Nanobody variants against a Lysobacter DUF2845 protein

The target is a DUF2845 domain-containing protein from Lysobacter, possibly a single domain of it. The site lies mainly across its beta strands, where acidic side chains are interspersed with nonpolar ones.

Target sequence: MFAFTLLAASSAQAAESYAFGNRVLTVGDTAGKLVELAGSPVHKEPVENKFGAHEAERWEFRRDDKTLLVTIRDGKVYQIDEVY

The binder is a 124-residue nanobody (VHH), numbered sequentially along its chain, with this starting sequence: EVQLVESGGGLVQPGGSLRLSCAASGFTFSYSVMSWVRQAPGKGLEWIGRIYGSGVTLYNPSLKSLVTISRDNSKNTLYLQMNSLRAEDTATYYCAKVDPLAMSGNGLDGLDYWGQGTTVTVSS

Predicted complex (target, then binder):
């Protein structure tokens, strides 16, 4: 049996949620909740769609063993990526 | 118009090293998410890795020890450094622009624009 999620895991996971201790950030939560949970990002990067229009921002947070990348679209968490 | 042009391919002996380049134009390269992908003769596509505008990189675990992806945002250029090359690394290597709103844990998802490819042959 090939477990694509395990074998295709390339040191990053797209996730519906991410835990900060006993609290959870979830796709659809506000950027304000993200700041409350994680503090200020170390980097914000524009996200342009394939036509070059600014559609979102990617916020970077340095954690002890990973970088957390959170895409913010319309003021809300659109996508969460963990990069080791 | 998005254009990606790979270069630096060629014939290399086993154990050798090679650095591929991808010249990008037609979009804001410094904000882009970029990937390298390869296809060995008669085989499917194999994702090598991804690099974000900030330089954060993500690799296919089976290739992580063999490759290094980097970028020079001032030159609109993406790089792939390959070391300790083997015959099974013979392939056409492509750079691709990732749609950051369509990508997933599958590294082959969201690759909207592709270069023409550059061929690497590892042979004695």
């Amino acid at each position: 049996m090939f477990a694509f999620t395990l074998l295709a895991a390339s040191s990053a996971q797209a996730a519906e949620s991410y835990a900060f201790g006993n609290r959870v950030l979830t796709v659809g939560d506000t950027a304000g909740k993200l700041v409350e949970l994680a503090g200020s990002p170390v980097h914000k990067e524009p996200v342009e769609n394939k036509f070059g229009a600014h559609e979102a921002e990617r916020w970077e947070f340095r954690r002890d063993d990973k970088t957390l990348l959170v895409t913010i679209r319309d003021g809300k968490v659109y996508q969460i990526d963990e990069v080791y | 118009e998005v254009q990606l042009v790979e270069s630096g391919g060629g014939l290399v002996q086993p154990g050798g090293s090679l650095r591929l380049s991808c010249a990008a134009s037609g979009f804001t390269f410094s904000y882009s998410v970029m990937s390298w992908v390869r296809q060995a003769p008669g085989k499917g596509l194999e994702w090598i890795g991804r690099i974000y505008g900030s330089g954060v990189t993500l690799y296919n675990p089976s290739l992580k020890s063999l490759v290094t992806i980097s970028r020079d945002n001032s030159k609109n250029t993406l790089y792939l450094q390959m070391n300790s090359l083997r015959a099974e690394d013979t392939a056409t290597y492509y750079c691709a622009k990732v749609d950051p709103l369509a990508m997933s844990g599958n590294g082959l998802d969201g690759l909207d624009y592709w270069g023409q490819g550059t061929t690497v042959t590892v042979s004695s």

All structures and outcomes here are computed predictions, and none has been checked by experiment. Each round makes one or two changes to the incumbent, the best design so far, and is compared with it.

In round 1, the L58I/Y59R variant is predicted to keep about the affinity of the starting design. In CDR2, Leu58 rests against target Ser11 and Ala12, whereas Ile58 meets Ala12 and Val83. Binder Tyr59 only grazes target Ser11, and Arg59 makes a backbone hydrogen bond to it. This exchange of contacts brings no evident gain, so the starting design stays.

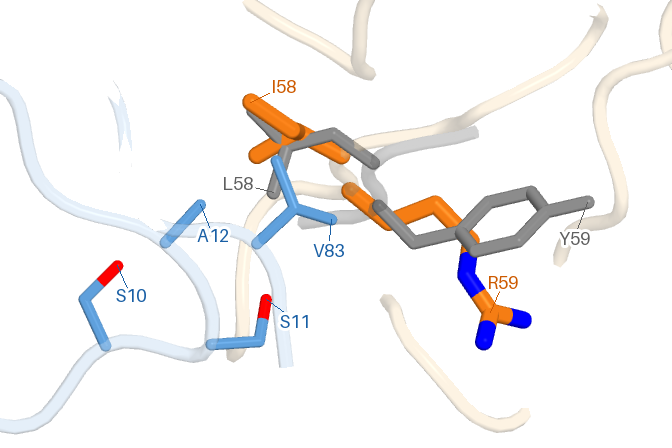
L58I/Y59R near target Ser11, Ala12 and Val83, with old side chains in gray, new ones in orange and target residues in blue. The close-ups each come from a single predicted structure, whose polar contacts are dashed; the text follows the consensus of the predictions, so the two can differ.

Round 2 assesses L101F, which is modelled to bind more strongly than the incumbent. In CDR3, Leu101 lies against target Val47, Glu55 and Tyr78. Phe101 keeps these neighbors and, in a shifted pose, also reaches target Asn49 and Ala56. The broad ring probably covers this patch more fully than leucine can. L101F is carried forward.

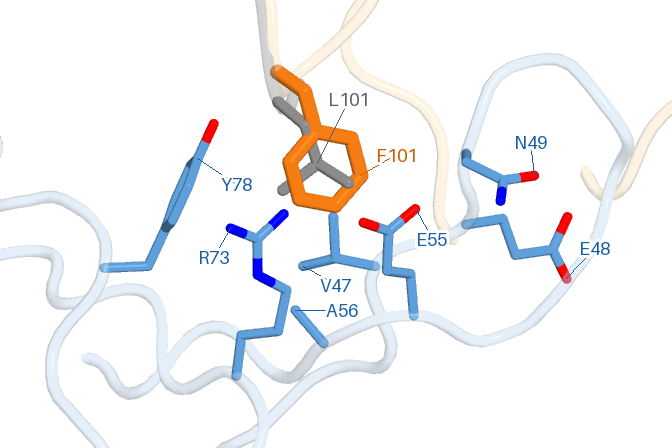
L101F among target Val47, Asn49, Glu55, Ala56 and Tyr78.

With Y31R in round 3, the complex is predicted to form less readily. Tyr31 of CDR1 sits on target Pro46 and Glu48. Arg31 stays there, adding a salt bridge to target Glu48 and a hydrogen bond to target His54, but the pose moves and binder Thr28 loses its hydrogen bond to Glu48. The new polar contacts apparently do not repay the loss of the ring and the arrangement around it.

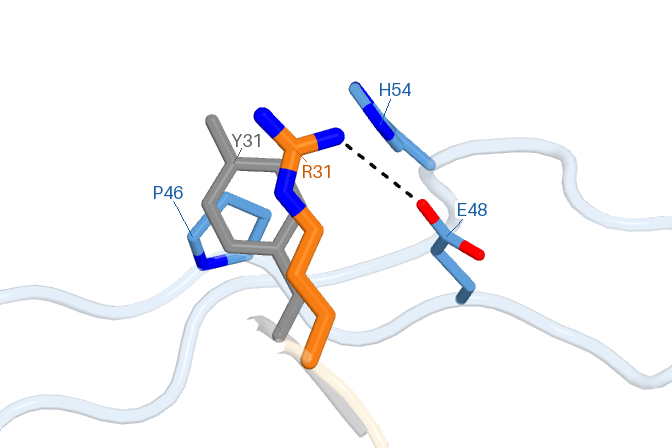
Y31R beside target Pro46, Glu48 and His54.

The D99Y/F101H variant of round 4 is a far weaker predicted binder than the incumbent. Beforehand, Asp99 in CDR3 just brushes target Lys50, while Phe101 covers the patch around target Val47 and Tyr78. The variant cannot be placed reliably. A more polar ring at 101 or added bulk at 99 could be responsible, and the two cannot be separated.

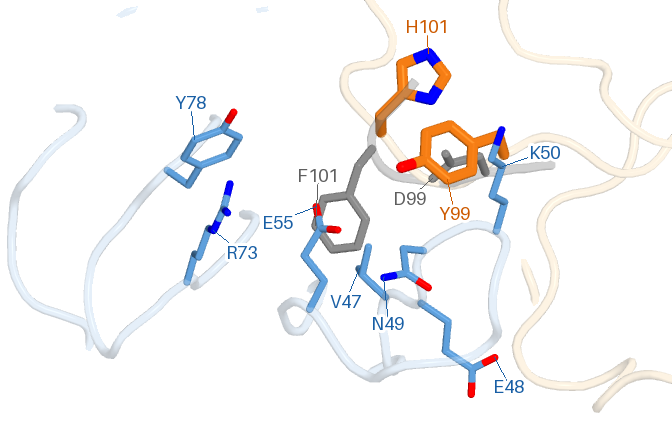
D99Y/F101H with target Val47, Lys50, Glu55 and Tyr78.

In round 5, S30E/M103I is expected to gain affinity for the target. Ser30 in CDR1 has no stable partner, and Glu30 only skims target Glu45. In CDR3, Met103 scarcely meets target Gln79 and Asp81, whereas Ile103 settles against Gln79 and makes a backbone hydrogen bond to it. As the pose shifts, binder Arg50 gains a salt bridge to target Asp81, binder Val56 meets target Thr67, and binder Pro100 gains a backbone hydrogen bond to target Gln79. Beta-branched isoleucine may favor an extended backbone beside the target strand, though neither change is tested alone. Both are carried forward.

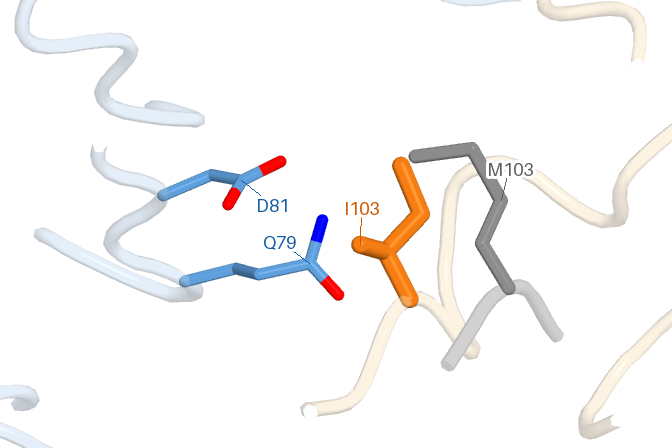
M103I beside target Gln79 and Asp81.

Round 6 assesses G53N/S54M, which is computed to bind far less strongly. In the incumbent's CDR2, Gly53 and Ser54 make backbone hydrogen bonds to target Glu45, and Ser54 also hydrogen-bonds to target Glu60. No dependable pose emerges for the variant. Methionine lacks the serine hydroxyl, and either larger side chain might push the loop off the strand.

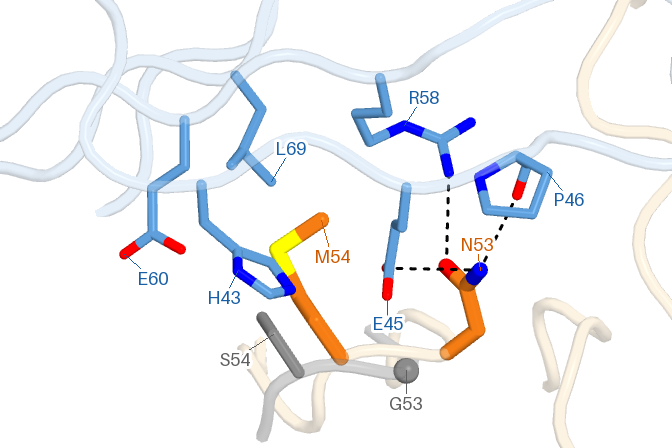
G53N/S54M near target His43, Glu45, Arg58 and Glu60.

With G105M in round 7, the complex is predicted to form about as readily as before. Neither glycine nor methionine at this CDR3 position holds a lasting contact with the target, so the added nonpolar side chain seems to go unused. The incumbent stays.

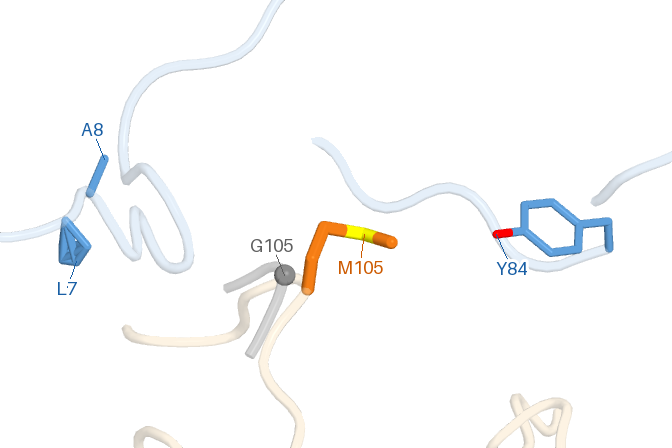
G105M with target Leu7, Ala8 and Tyr84.

The F101I variant of round 8 is modelled as a much weaker binder. Ile101 still touches target Val47, Glu55 and Tyr78, but lacks the reach of Phe101 to target Asn49 and Ala56 and its backbone hydrogen bond to Tyr78. The pose shifts, and although binder Pro100 gains a backbone hydrogen bond to target Arg58, binder Arg50 and Tyr52 release target Asp81, and binder Val56 leaves target Thr67. A smaller side chain here appears to unsettle CDR2 as well as its own patch.

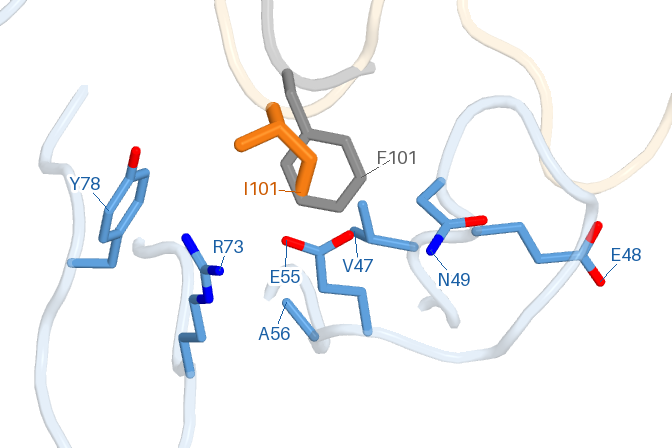
F101I among target Val47, Asn49, Glu55, Ala56 and Tyr78.

In round 9, E30S/Y31H is predicted to lose a great deal of affinity. Binder Ser30 gives up the faint contact of Glu30 with target Glu45. His31 lies on target Pro46 and Glu48 as tyrosine does, and adds a hydrogen bond to Glu48. Meanwhile binder Thr28, Arg50 and Val56 lose their respective links to target Glu48, Asp81 and Thr67. As in round 3, a new bond from position 31 comes with the loss of the one from Thr28, but E30S may share the blame.

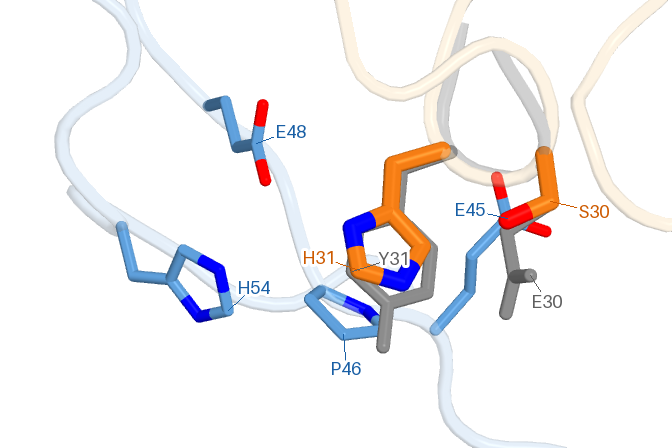
E30S/Y31H beside target Glu45, Pro46, Glu48 and His54.

Round 10 assesses G105R, which is computed to bind more strongly than the incumbent. Where glycine has no stable contact, Arg105 only grazes target Ala15, so the contacts do not explain the gain. Longer-range attraction to the acidic site is one possibility, consistent with neutral methionine making no difference. G105R is carried forward.

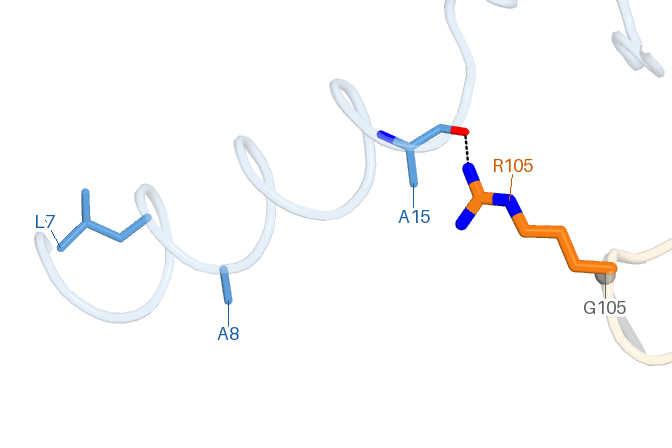
G105R with target Leu7, Ala8 and Ala15.

With E30D/Y52N in round 11, the complex is expected to form far less readily. Binder Glu30 is marginal to the interface, but Tyr52 in CDR2 lies across target Arg58, Leu69 and Val83 and hydrogen-bonds to target Asp81. The variant has no trustworthy pose. Asparagine is probably too short to do both jobs, which makes Y52N the likelier cause, although it is not isolated.

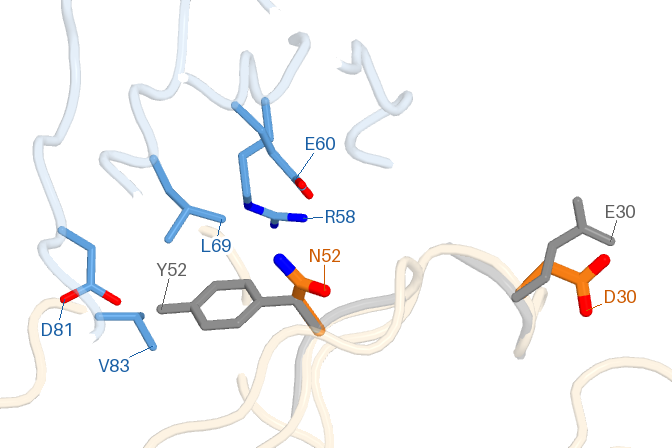
E30D/Y52N laid onto the earlier design's pose, with target Arg58, Leu69, Asp81 and Val83.

Round 12 applies Y31R to the present incumbent, and the variant is a far weaker predicted binder. The ring that rests on target Pro46 and Glu48 is gone, and this time the binder cannot be positioned with confidence. Arginine is thus disfavored in two backgrounds, despite the acidic neighbor on the target.

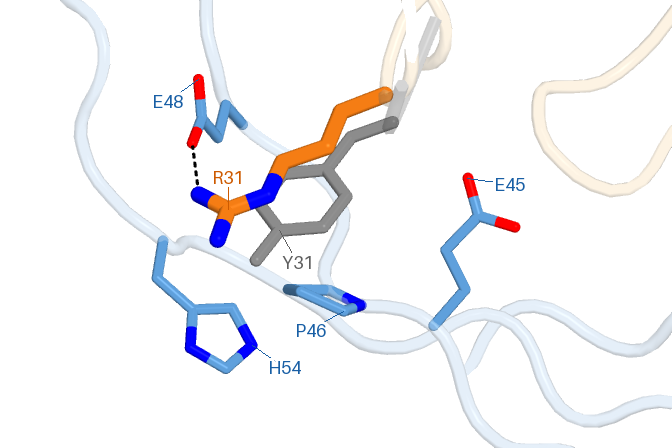
Y31R near target Glu45, Pro46, Glu48 and His54.

In round 13, Y31F/V33T is predicted to suffer a large loss of affinity. Locally, CDR1 looks much the same: Phe31 keeps the contacts with target Pro46 and Glu48, and Thr33, like valine, hardly reaches target Arg58. The pose moves, however, bringing binder Val56, Asp99 and Phe101 against target Leu69, Lys50 and Arg73, respectively. Binder Thr28, Arg50 and Gly53 lose their polar links to target Glu48, Asp81 and Glu45, which the new packing seems unable to replace.

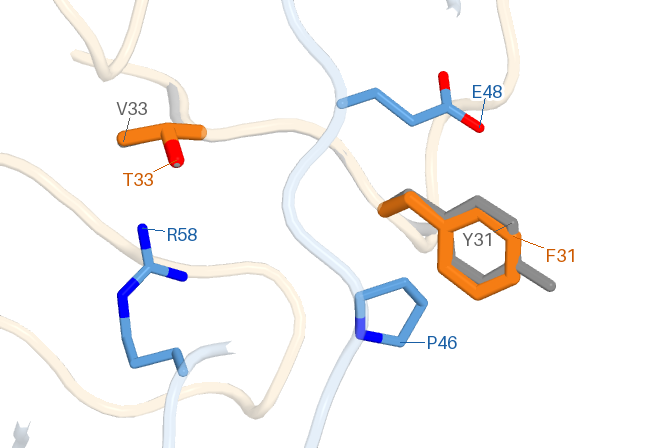
Y31F/V33T with target Pro46, Glu48 and Arg58, the old binder laid onto the new pose.

Round 14 assesses I103P/R105G, which is modelled to bind far less strongly. Binder Ile103 lies against target Gln79 and Asp81 with a backbone hydrogen bond to Gln79, and Arg105 brushes target Ala15. Neither replacement keeps a firm contact. The pose shifts, breaking the bonds from binder Arg50 to target Asp81 and from binder Pro100 to target Gln79. Proline has no amide hydrogen and plausibly spoils the backbone pairing, while undoing round 10 probably adds to the cost.

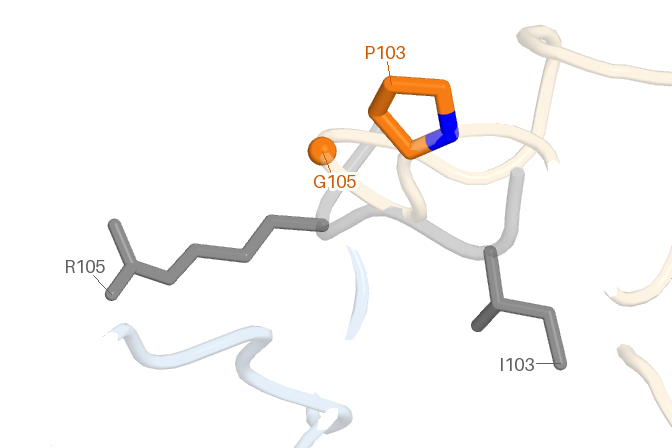
I103P/R105G, the old binder laid onto the new pose, with no target residue close enough to draw.

With G53R in round 15, the complex is predicted to form far less readily. Binder Gly53 makes a backbone hydrogen bond to target Glu45, and the arginine variant finds no reliable placement. Although the charges are complementary, this close approach probably needs the small size or backbone freedom of glycine, which would also fit round 6.

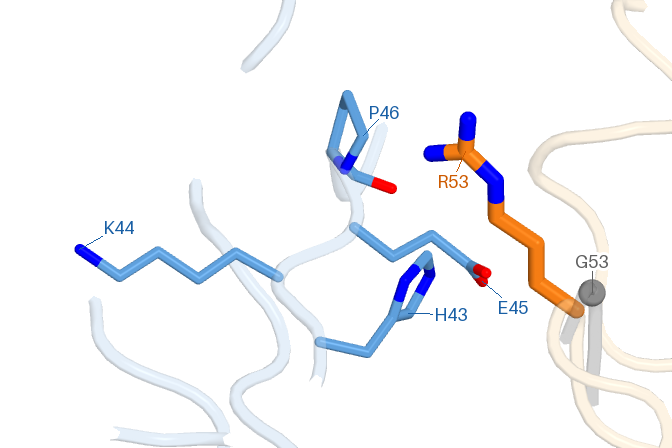
G53R laid onto the earlier design's pose, near target His43, Lys44, Glu45 and Pro46.

The Y31F variant of round 16 is essentially no different from the incumbent in predicted binding. Both rings sit on target Pro46 and Glu48, so the hydroxyl appears dispensable. This points to V33T, alone or in combination with Y31F, as the source of the loss in round 13, though the slight contact at binder position 33 does not explain why. Tyr31 stays.

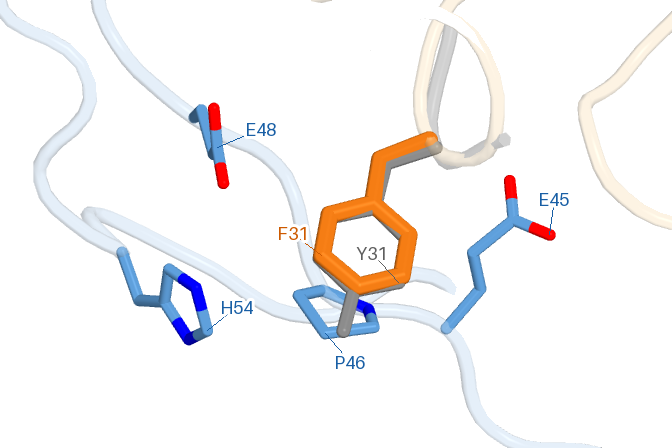
Y31F beside target Glu45, Pro46, Glu48 and His54.

In round 17, R105W is expected to lose affinity for the target. Trp105 trades the glancing contact with target Ala15 for packing against target Gln13, but binder Ile103 loses both its packing and its backbone hydrogen bond with target Gln79. Accommodating the indole may draw CDR3 away from a more useful contact. Arg105 stays.

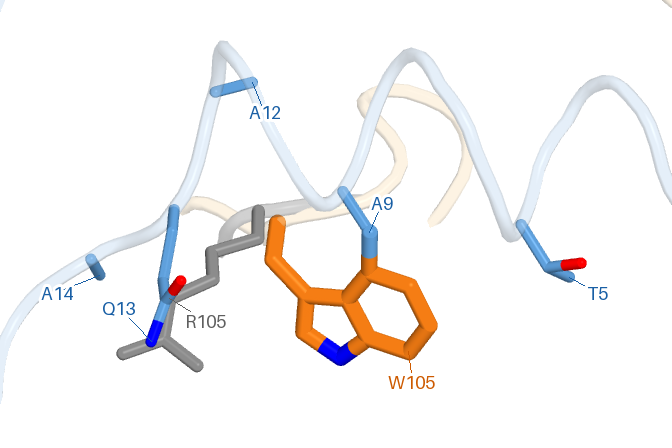
R105W with target Ala9, Ala12, Gln13 and Ala14, the old binder laid onto the new pose.

The best design overall is the incumbent from round 10, carrying S30E/L101F/M103I/G105R. It is predicted to bind far better than the start, and its modelled interface is of moderate confidence.

Final sequence: EVQLVESGGGLVQPGGSLRLSCAASGFTFEYSVMSWVRQAPGKGLEWIGRIYGSGVTLYNPSLKSLVTISRDNSKNTLYLQMNSLRAEDTATYYCAKVDPFAISRNGLDGLDYWGQGTTVTVSS

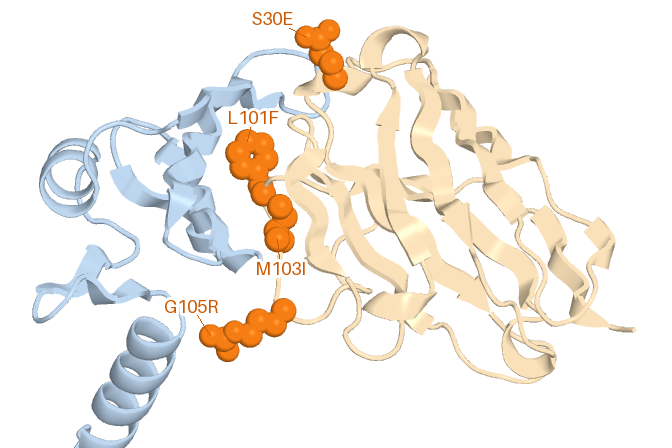
The whole final complex, with the target in pale blue, the binder in pale orange and side chains that differ from the start as orange spheres.

For this target, the predictions favor aromatic side chains in all three binder loops, supported by backbone hydrogen bonds to the strands. Position 101 does best with phenylalanine, which spans target Val47, Asn49, Glu55, Ala56 and Tyr78. Position 31 accepts tyrosine or phenylalanine over target Pro46 and Glu48. Tyr52 covers target Arg58, Leu69 and Val83 while bonding to Asp81, with binder Val56 and Leu58 adding nonpolar contact nearby.

The favored designs also keep small Gly53 and Ser54 against target Glu45, and Pro100 and Ile103 along target Gln79. Ile103 arrives together with Glu30, so their separate worth is unknown, and arginine is the best residue tried at 105 for reasons the contacts leave open. The links from binder Thr28 to target Glu48 and from binder Arg50 to target Asp81 are never changed directly, but their loss repeatedly accompanies weaker predicted binding.

The predictions argue against aliphatic replacements at binder position 101, arginine at 31 or 53, and tryptophan at 105. Paired changes also cast doubt on histidine at 31 or 101, threonine at 33, asparagine at 52, added bulk at 53 and 54, and proline at 103. A new local contact is generally not favored when it costs established hydrogen bonds elsewhere in the interface.